Engineer: The target is an HPt domain-containing protein: MKTDLTYLKNMSAGNKELVVEMIGIFKTQVEEFVEDMNHLYDTQQYEALGKLAHKAKSSISIMGLNDLATELKSFENMAKAGIEPEKYPAFIARFREETAEAVDELEEVSNNIDIYF

The starting antibody Fv is: VH: EVQLQESGPSLVKPSQTLSLTCSVTGDSITNQELSWIRKFPGNKLEYMGYIYGKGRTKYHPSLKSRISITRDTSKNQYYLQLNSVTTEDTATYYCASDDPYVWGAGTTVTVSS VL: DIVLTQSPATLSVTPGDSVSLSCRASQSVLEELHWYQQKSHESPRLLIKYADELMSGIPSRFSGSGSGTDFTLSINSVETEDFGMYFCQQYLFSSWTFGGGTKLEIK

Here is the predicted structure of the unmutated complex.
Amino acid sequence: MKTDLTYLKNMSAGNKELVVEMIGIFKTQVEEFVEDMNHLYDTQQYEALGKLAHKAKSSISIMGLNDLATELKSFENMAKAGIEPEKYPAFIARFREETAEAVDELEEVSNNIDIYF
Amino acid sequence: EVQLQESGPSLVKPSQTLSLTCSVTGDSITNQELSWIRKFPGNKLEYMGYIYGKGRTKYHPSLKSRISITRDTSKNQYYLQLNSVTTEDTATYYCASDDPYVWGAGTTVTVSS
Amino acid sequence: DIVLTQSPATLSVTPGDSVSLSCRASQSVLEELHWYQQKSHESPRLLIKYADELMSGIPSRFSGSGSGTDFTLSINSVETEDFGMYFCQQYLFSSWTFGGGTKLEIK
Repeated sequence: MKTDLTYLKNMSAGNKELVVEMIGIFKTQVEEFVEDMNHLYDTQQYEALGKLAHKAKSSISIMGLNDLATELKSFENMAKAGIEPEKYPAFIARFREETAEAVDELEEVSNNIDIYF
Repeated sequence: EVQLQESGPSLVKPSQTLSLTCSVTGDSITNQELSWIRKFPGNKLEYMGYIYGKGRTKYHPSLKSRISITRDTSKNQYYLQLNSVTTEDTATYYCASDDPYVWGAGTTVTVSS
Repeated sequence: DIVLTQSPATLSVTPGDSVSLSCRASQSVLEELHWYQQKSHESPRLLIKYADELMSGIPSRFSGSGSGTDFTLSINSVETEDFGMYFCQQYLFSSWTFGGGTKLEIK
């Protein structure tokens, strides 16, 4: 799995309903992040885009997506500096693709919560 | 400069609903995110919840059954409603924005018979 | 529930001293730790967000560090306007809490 459930297990302390709720929150958050990243790029608000990438990195890290979190840190730094904006759509597209895969994994976890928790 | 000001009753009876208004003046809140926070006697702070986006809300789980945060963007006003108050809800209530990061002056509400 | 424990509860210093305030979380909060200042008769003011990001308009003598469970707010050469209460705060997902505060007071 791309995701790692260690943080969810520790945070929830065995509360399966809380885990299902946290997965649902994550699914909504990644949709909002993608929409907002595209908007900020389209309106050339690169510093705000970097701040949003920082928020997204925290949510991604909670689900154990460490490679994506590293890429988001690099993207955050580029966007805050306003360098190479022609590359930003590719980062946003990768974020969308990777988080869609993570959501598919977490939906499996949520639908089969007794297996994983 | 963005300024936030809370308003509402200073005294509310137990079991009633506490209703507060946060009025925004000066520049607009760019992200339209507004939080409600309260400070209890003894200086304990509690983050109550916030409203964001197209009116999405998130509430502290301990308040989820009693709290409602709404807004009227045409009036630049945000509202807190807390149902079924007890004396434990006595606090100074603040509204706060996150872009720019500014807090209102606060309004003290006492819940007492 | 994530508990934030601030220490010390009270820190007595002379202006010009450099100080560090501690906030410990009962579970990792990643970088999602924020610092507020509240002076007497004023509303709270956000100093630091995401552990180390200094807010615009906050003097550079303030800095934050840490990640995970251990966080520090540092004030280099305390000034008289710095006395007051300092709170840490986190809000990962549905777990929103504040620490109990550190009172910074004149010695």

How does it sit?

Analyst: All structures and binding effects here are computed, not measured. Numbering is sequential along each chain; binder residues carry VH or VL, and the rest are the target's. The site is mostly helical. In CDR-L3, VL F93 rests against M22, I25, I62 and M63, while VL L92 meets I62. CDR-L1 reaches Y7, S58 and I62, VL Y50 lies against H54, and VH R56 against E32.

Engineer: VH D98 in CDR-H3 grazes K55. True or false: VH D98E would boost predicted affinity.

Analyst: True, it goes up, and this becomes the reference. The glutamate forms a salt bridge with K55, probably thanks to its extra methylene. VL E32 also gains a hydrogen bond to H54, and VL F93 reaches F26.

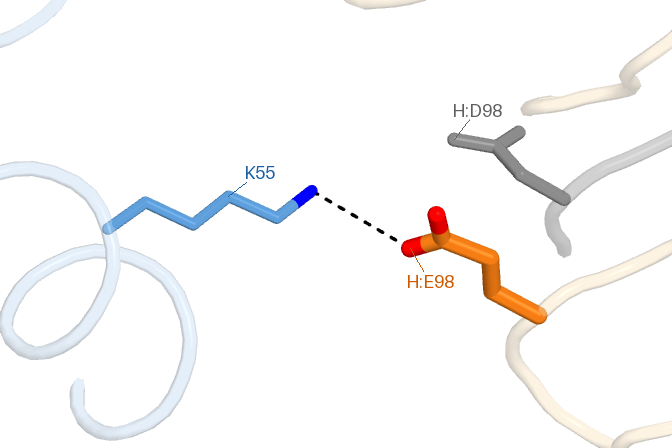
VH D98E beside K55, with the old side chain gray, the new one orange and target residues blue. Dashes in these pictures mark polar contacts in a single prediction; some don't hold up in repeat predictions, and the text doesn't count them.

Engineer: VL S95 in CDR-L3 brushes M11. How does VL S95N fare?

Analyst: About equally in the prediction, so the reference stays. Asparagine, also small and polar, makes the same marginal contact.

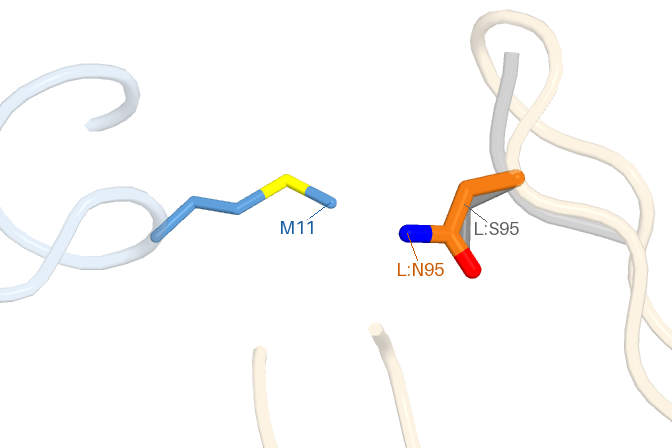
VL S95N beside target M11.

Engineer: Report the expected outcome of VL L92S, where leucine rests on I62.

Analyst: Likely impaired relative to the reference. Serine holds no steady contact, presumably being too short and polar to cover isoleucine.

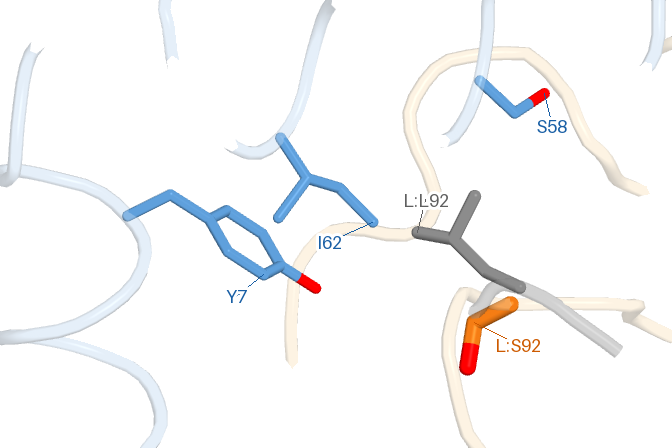
VL L92S with target Y7, S58 and I62.

Engineer: VH E98D changes the K55 partner, VL F93M the ring in the hydrophobic patch, and VL S95K the serine near M11. True or false: together they boost predicted affinity.

Analyst: False; it stays level, and none is kept. The K55 bridge goes and methionine misses M63, but VL K95 pairs with E21 and touches M22, while VH K58 pairs with E32. Gains and losses may cancel.

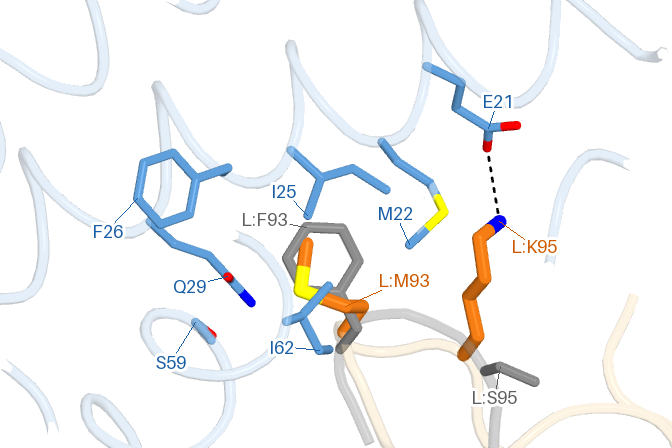
VL F93M and S95K with target E21, M22, I25 and I62.

Engineer: VH K54 bridges to E35, VL D52 has no steady contact, and VL S94 skims I25. How does VH K54N with VL D52T and S94G fare?

Analyst: It is predicted to fare worse. VH N54 only grazes D36, VL G94 grazes Q29, and VL T52 remains unengaged. The lost bridge is a plausible cause, though glycine could also loosen CDR-L3.

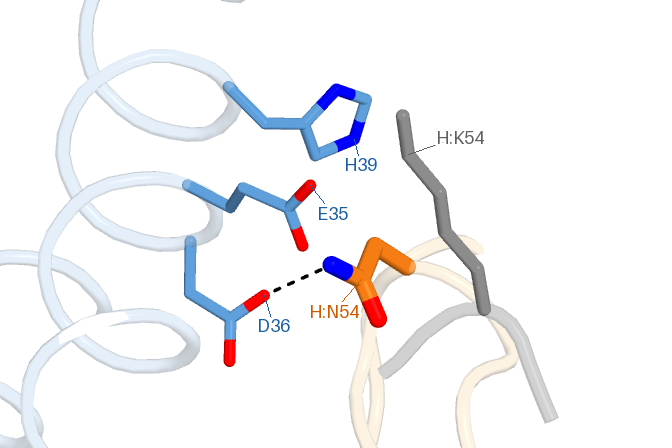
VH K54N with target E35, D36 and H39.

Engineer: VH D99 pairs with K51, VL Q27 touches M11, and VL F93 fills the hydrophobic patch. What is expected of VH D99S with VL Q27F and F93T?

Analyst: Likely comparable, so the reference stands. VH S99 hydrogen-bonds to K51, and VL T93 merely brushes M11. VL F27 covers N10 and M11, perhaps offsetting the vacated patch.

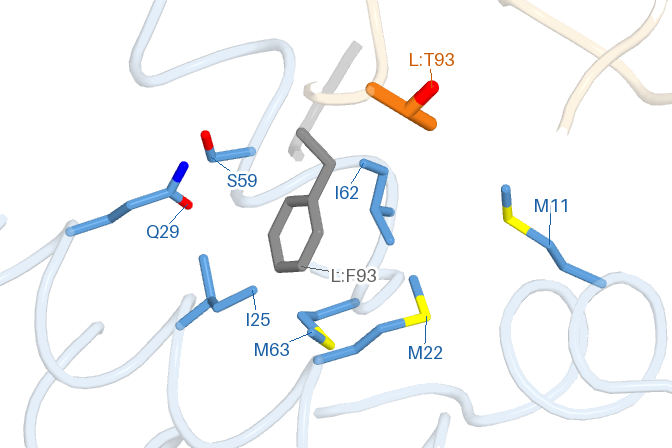
VL F93T with target M11, M22, I25 and I62.

Engineer: VH E33 bridges to K55, VH R56 to E35 and D36, and VL Y50 leans on H54. True or false: VH E33R and R56P with VL Y50E would boost predicted affinity.

Analyst: False; it falls sharply, and the binder cannot be placed reliably. Arginine probably repels K55, proline cannot form salt bridges, and glutamate lacks tyrosine's ring, but their effects cannot be separated.

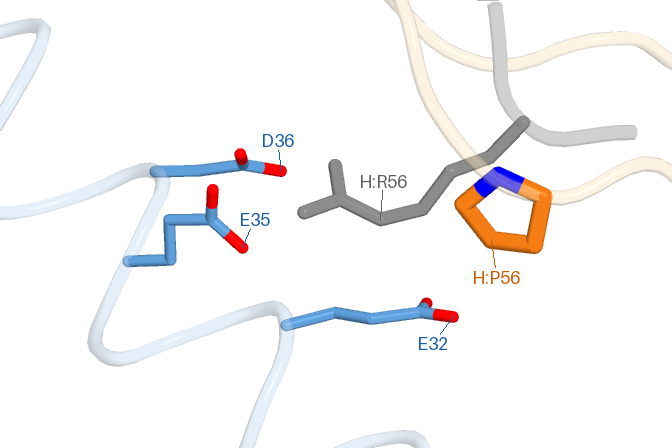
VH R56P overlaid on the earlier pose, with target E32, E35 and D36.

Engineer: VH N31 skims A48. How does VH N31F fare alongside VH R56N, facing those acidic residues, and VL F93L, in the hydrophobic patch?

Analyst: Worse, by prediction. VH F31 just reaches Q45, VH N56 loses the bridges, and VL L93 keeps M22, I25 and I62 but misses F26 and M63. Lost charge pairing and thinner packing may both contribute.

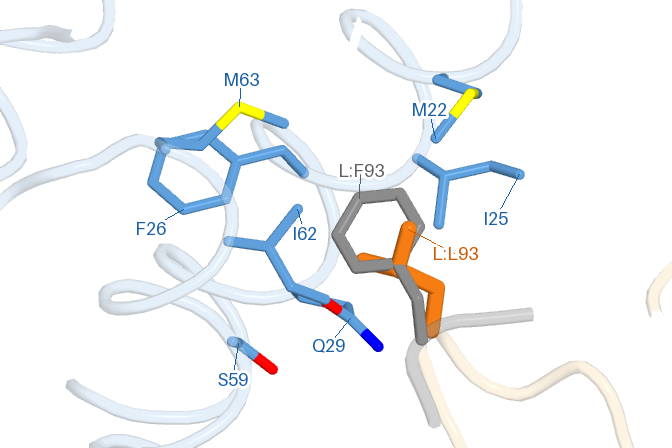
VL F93L with target M22, I25, F26, I62 and M63.

Engineer: Report the expected outcome of VL F93M alone in that patch.

Analyst: Likely comparable, and it is not kept. Methionine retains everything except M63, so a long hydrophobic side chain apparently can replace the ring. This also suggests that VL S95K compensates for VH E98D in their shared round.

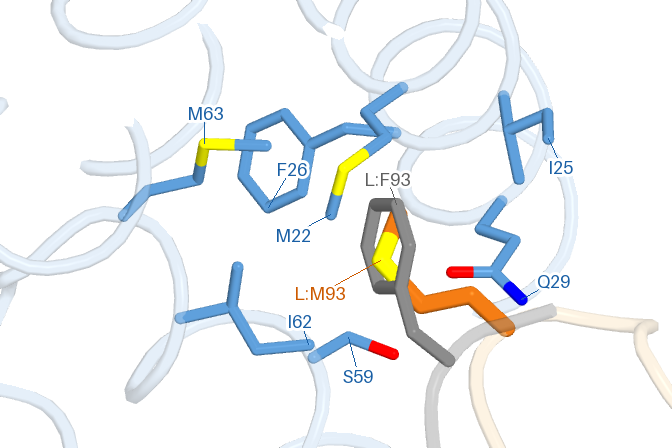
VL F93M with target M22, I25, F26, I62 and M63.

Engineer: VH N31 grazes A48, VH K54 pairs with E35, and VH T57 has no steady partner. True or false: VH N31D, K54Y and T57S would boost predicted affinity.

Analyst: True, and all three enter the reference. VH Y54 hydrogen-bonds to E35 and D36 and lies against H39, VH D31 brushes Q45, and VH S57 stays unengaged. Elsewhere, VH K58 bridges to E32 and VL Q27 bonds to the Y7 backbone. Tyrosine's combination of ring and hydroxyl may explain the gain, though it is not isolated.

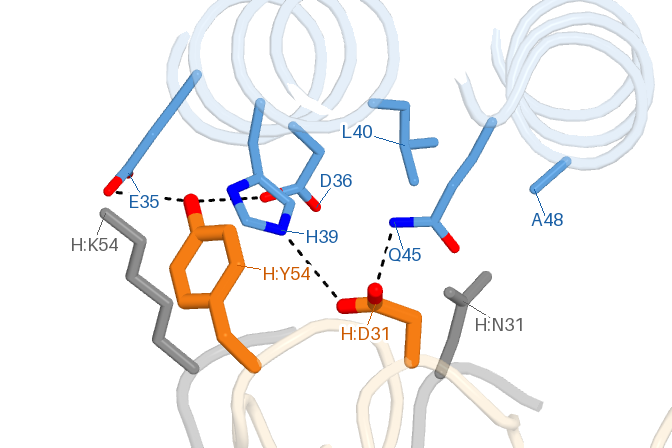
VH K54Y and N31D with target E35, D36, H39, Q45 and A48.

Engineer: VH T30S, Q32D and Y101D all replace residues without stable target contacts. How does that variant fare?

Analyst: It is predicted to fare better and becomes the reference. Only VH D32 reaches the target, grazing K51, so contacts do not explain the gain. Added negative charge may suit the nearby lysines.

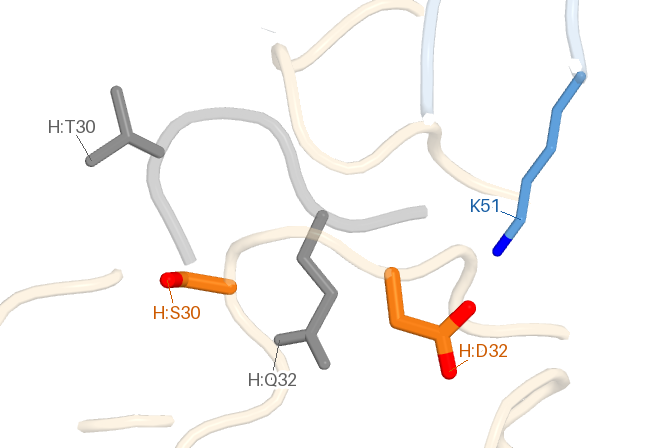
VH Q32D and T30S with target K51.

Engineer: VL V29 in CDR-L1 also lacks a stable contact. What is expected of VL V29I?

Analyst: Likely comparable, leaving the reference unchanged. Isoleucine finds no partner either, and VL L92 loses its contact with Y7 at no evident cost.

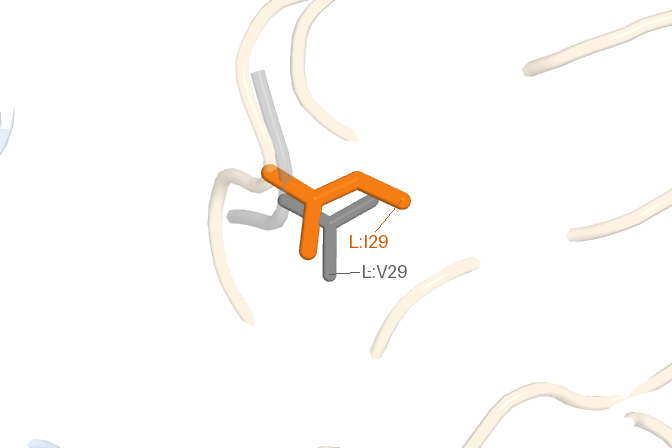
VL V29I, with no target residue near enough to draw.

Engineer: VH Y52 lies against L52 and K55, VL E32 hydrogen-bonds to H54 and S58, and VL F93 occupies its patch. True or false: VH Y52Q with VL E32R and F93L would boost predicted affinity.

Analyst: False; it drops steeply, with no dependable placement. Removing both rings probably costs packing, and arginine cannot accept hydrogen bonds as glutamate does.

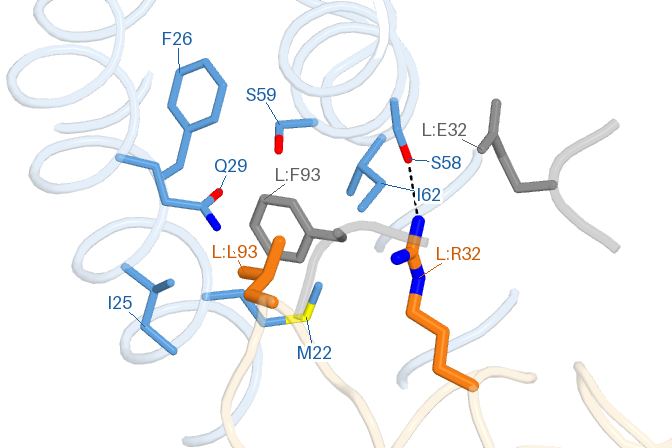
VL F93L and E32R with target M22, I25, S58 and I62.

Engineer: VH Y54 now bonds to D36 and touches H39 and L40. VH D99 pairs with K51, close to E47, and VL S28 has a backbone hydrogen bond with Y7. How do VH Y54F and D99R with VL S28N fare?

Analyst: Far worse, in the prediction. VH F54 keeps H39 and L40 but loses D36, and VH R99 sits near K51 and K55. VL N28 retains its bond, although VL Q27 loses contacts. Charge repulsion and the missing hydroxyl are plausible causes.

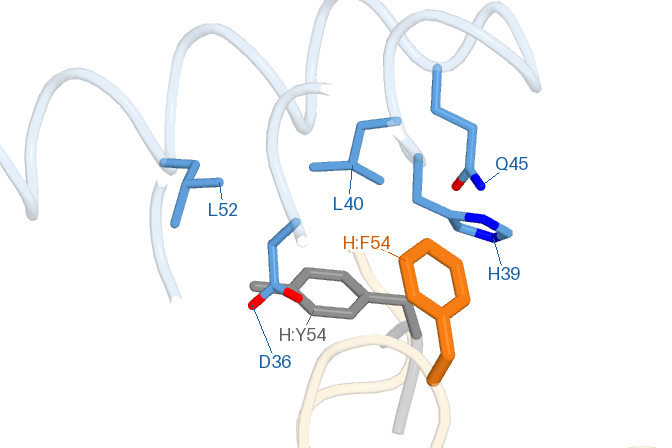
VH Y54F with target D36, H39 and L40.

Engineer: Report the expected outcome of VH D99E, at the K51 bridge, with VL E32L, at the bonds to H54 and S58, and VL L92I, against Y7, S58 and I62.

Analyst: Likely severely impaired. No trustworthy pose emerges. Leucine cannot make glutamate's hydrogen bonds, which may matter most, but the two conservative mutations could also disturb the fit.

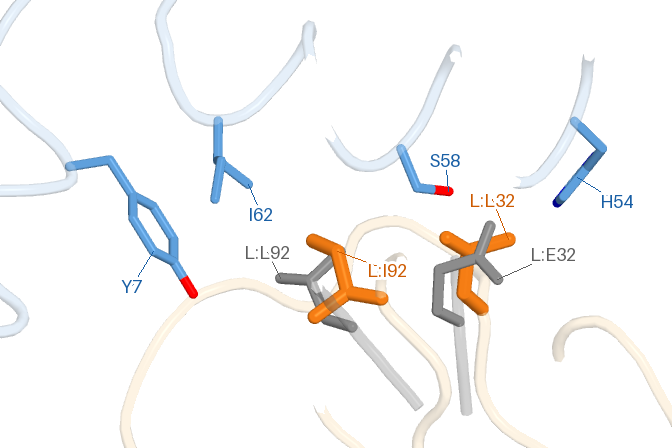
VL L92I and E32L overlaid on the earlier pose, with target Y7, H54, S58 and I62.

Engineer: VL L30 skims S58 and S61, VL Y50 rests on H54, and VL S95 brushes M11. True or false: VL L30R, Y50R and S95N would boost predicted affinity.

Analyst: False; it falls greatly, and the placement is uncertain. VL S95N alone is neutral in an earlier round, which points to the arginines, perhaps poorly suited to the lysine-rich helix carrying H54.

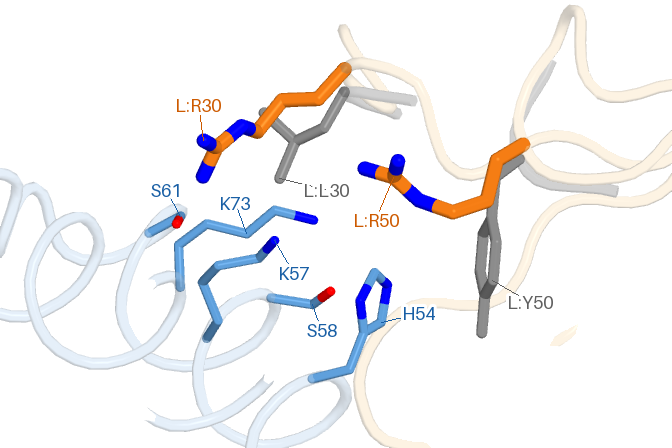
VL L30R and Y50R overlaid on the earlier pose, with target H54, K57, S58, S61 and K73.

Engineer: VH R56 bridges to E32, E35 and D36, while VL L92 and F93 cover I62 and its surroundings. How does VH R56T with VL L92S and F93L fare?

Analyst: It is predicted to fare much worse, with no reliable pose. VL S92 is unfavorable even alone, and losing arginine's bridges probably compounds the reduced packing.

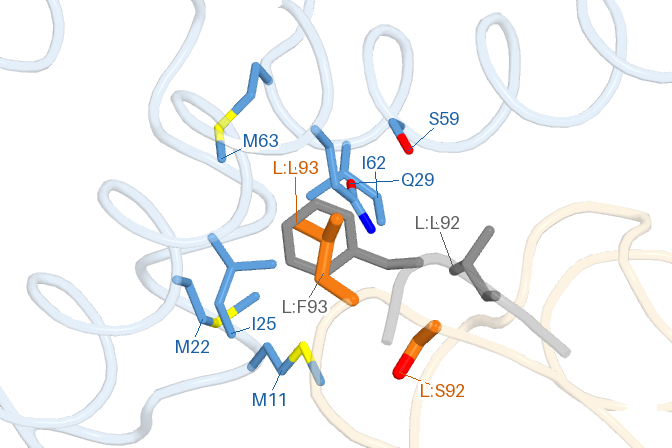
VL F93L and L92S with target M22, I25, I62 and M63.

Engineer: What is expected of VL S95F, replacing the serine that grazes M11?

Analyst: Likely improved, and it joins the reference. Phenylalanine settles against I25, plausibly extending the hydrophobic contact beside VL F93, although VL E32 loses its hydrogen bond to S58.

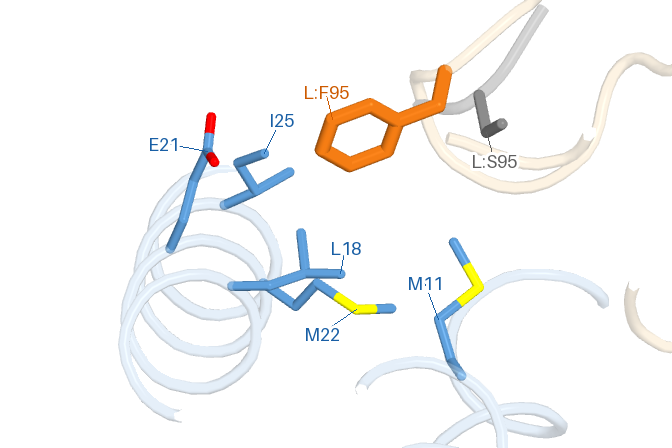
VL S95F with target M11, L18, E21, M22 and I25.

Engineer: Which design is best overall?

Analyst: The one carrying VH T30S, N31D, Q32D, K54Y, T57S, D98E and Y101D with VL S95F, predicted to bind far better than the start: VH: EVQLQESGPSLVKPSQTLSLTCSVTGDSISDDELSWIRKFPGNKLEYMGYIYGYGRSKYHPSLKSRISITRDTSKNQYYLQLNSVTTEDTATYYCASEDPDVWGAGTTVTVSS VL: DIVLTQSPATLSVTPGDSVSLSCRASQSVLEELHWYQQKSHESPRLLIKYADELMSGIPSRFSGSGSGTDFTLSINSVETEDFGMYFCQQYLFSFWTFGGGTKLEIK

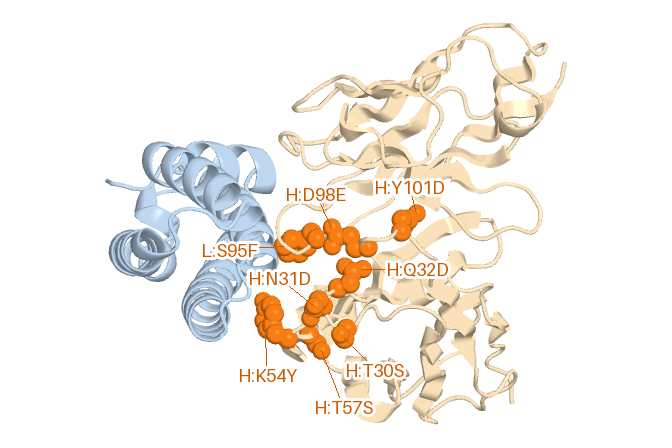
The final complex, with the target pale blue, the binder pale orange and side chains changed from the start as orange spheres.

Engineer: What does this target want from a binder?

Analyst: The predictions favor large hydrophobic side chains in CDR-L3: leucine at VL 92 against Y7 and I62, phenylalanine or methionine at VL 93 over M22, I25, F26 and I62, and phenylalanine at VL 95 against I25.

The acidic stretch of E32, E35 and D36 suits positive charges and hydrogen-bond donors, supplied by VH R56, K58 and Y54. K51 and K55 suit acids such as VH D99 and E33. Glutamate is also favored at VH 98, though its bridge is not among the final design's main contacts. VH Y52 and VL Y50 lay rings against K55 and H54 respectively, VL E32 hydrogen-bonds to H54, and VL Q27 and S28 hold the edge at Y7.

The predictions disfavor serine at VL 92. On the less certain evidence of combined mutations, they also disfavor removing VH R56 or VL E32, and placing arginine opposite K51, H54 or K55.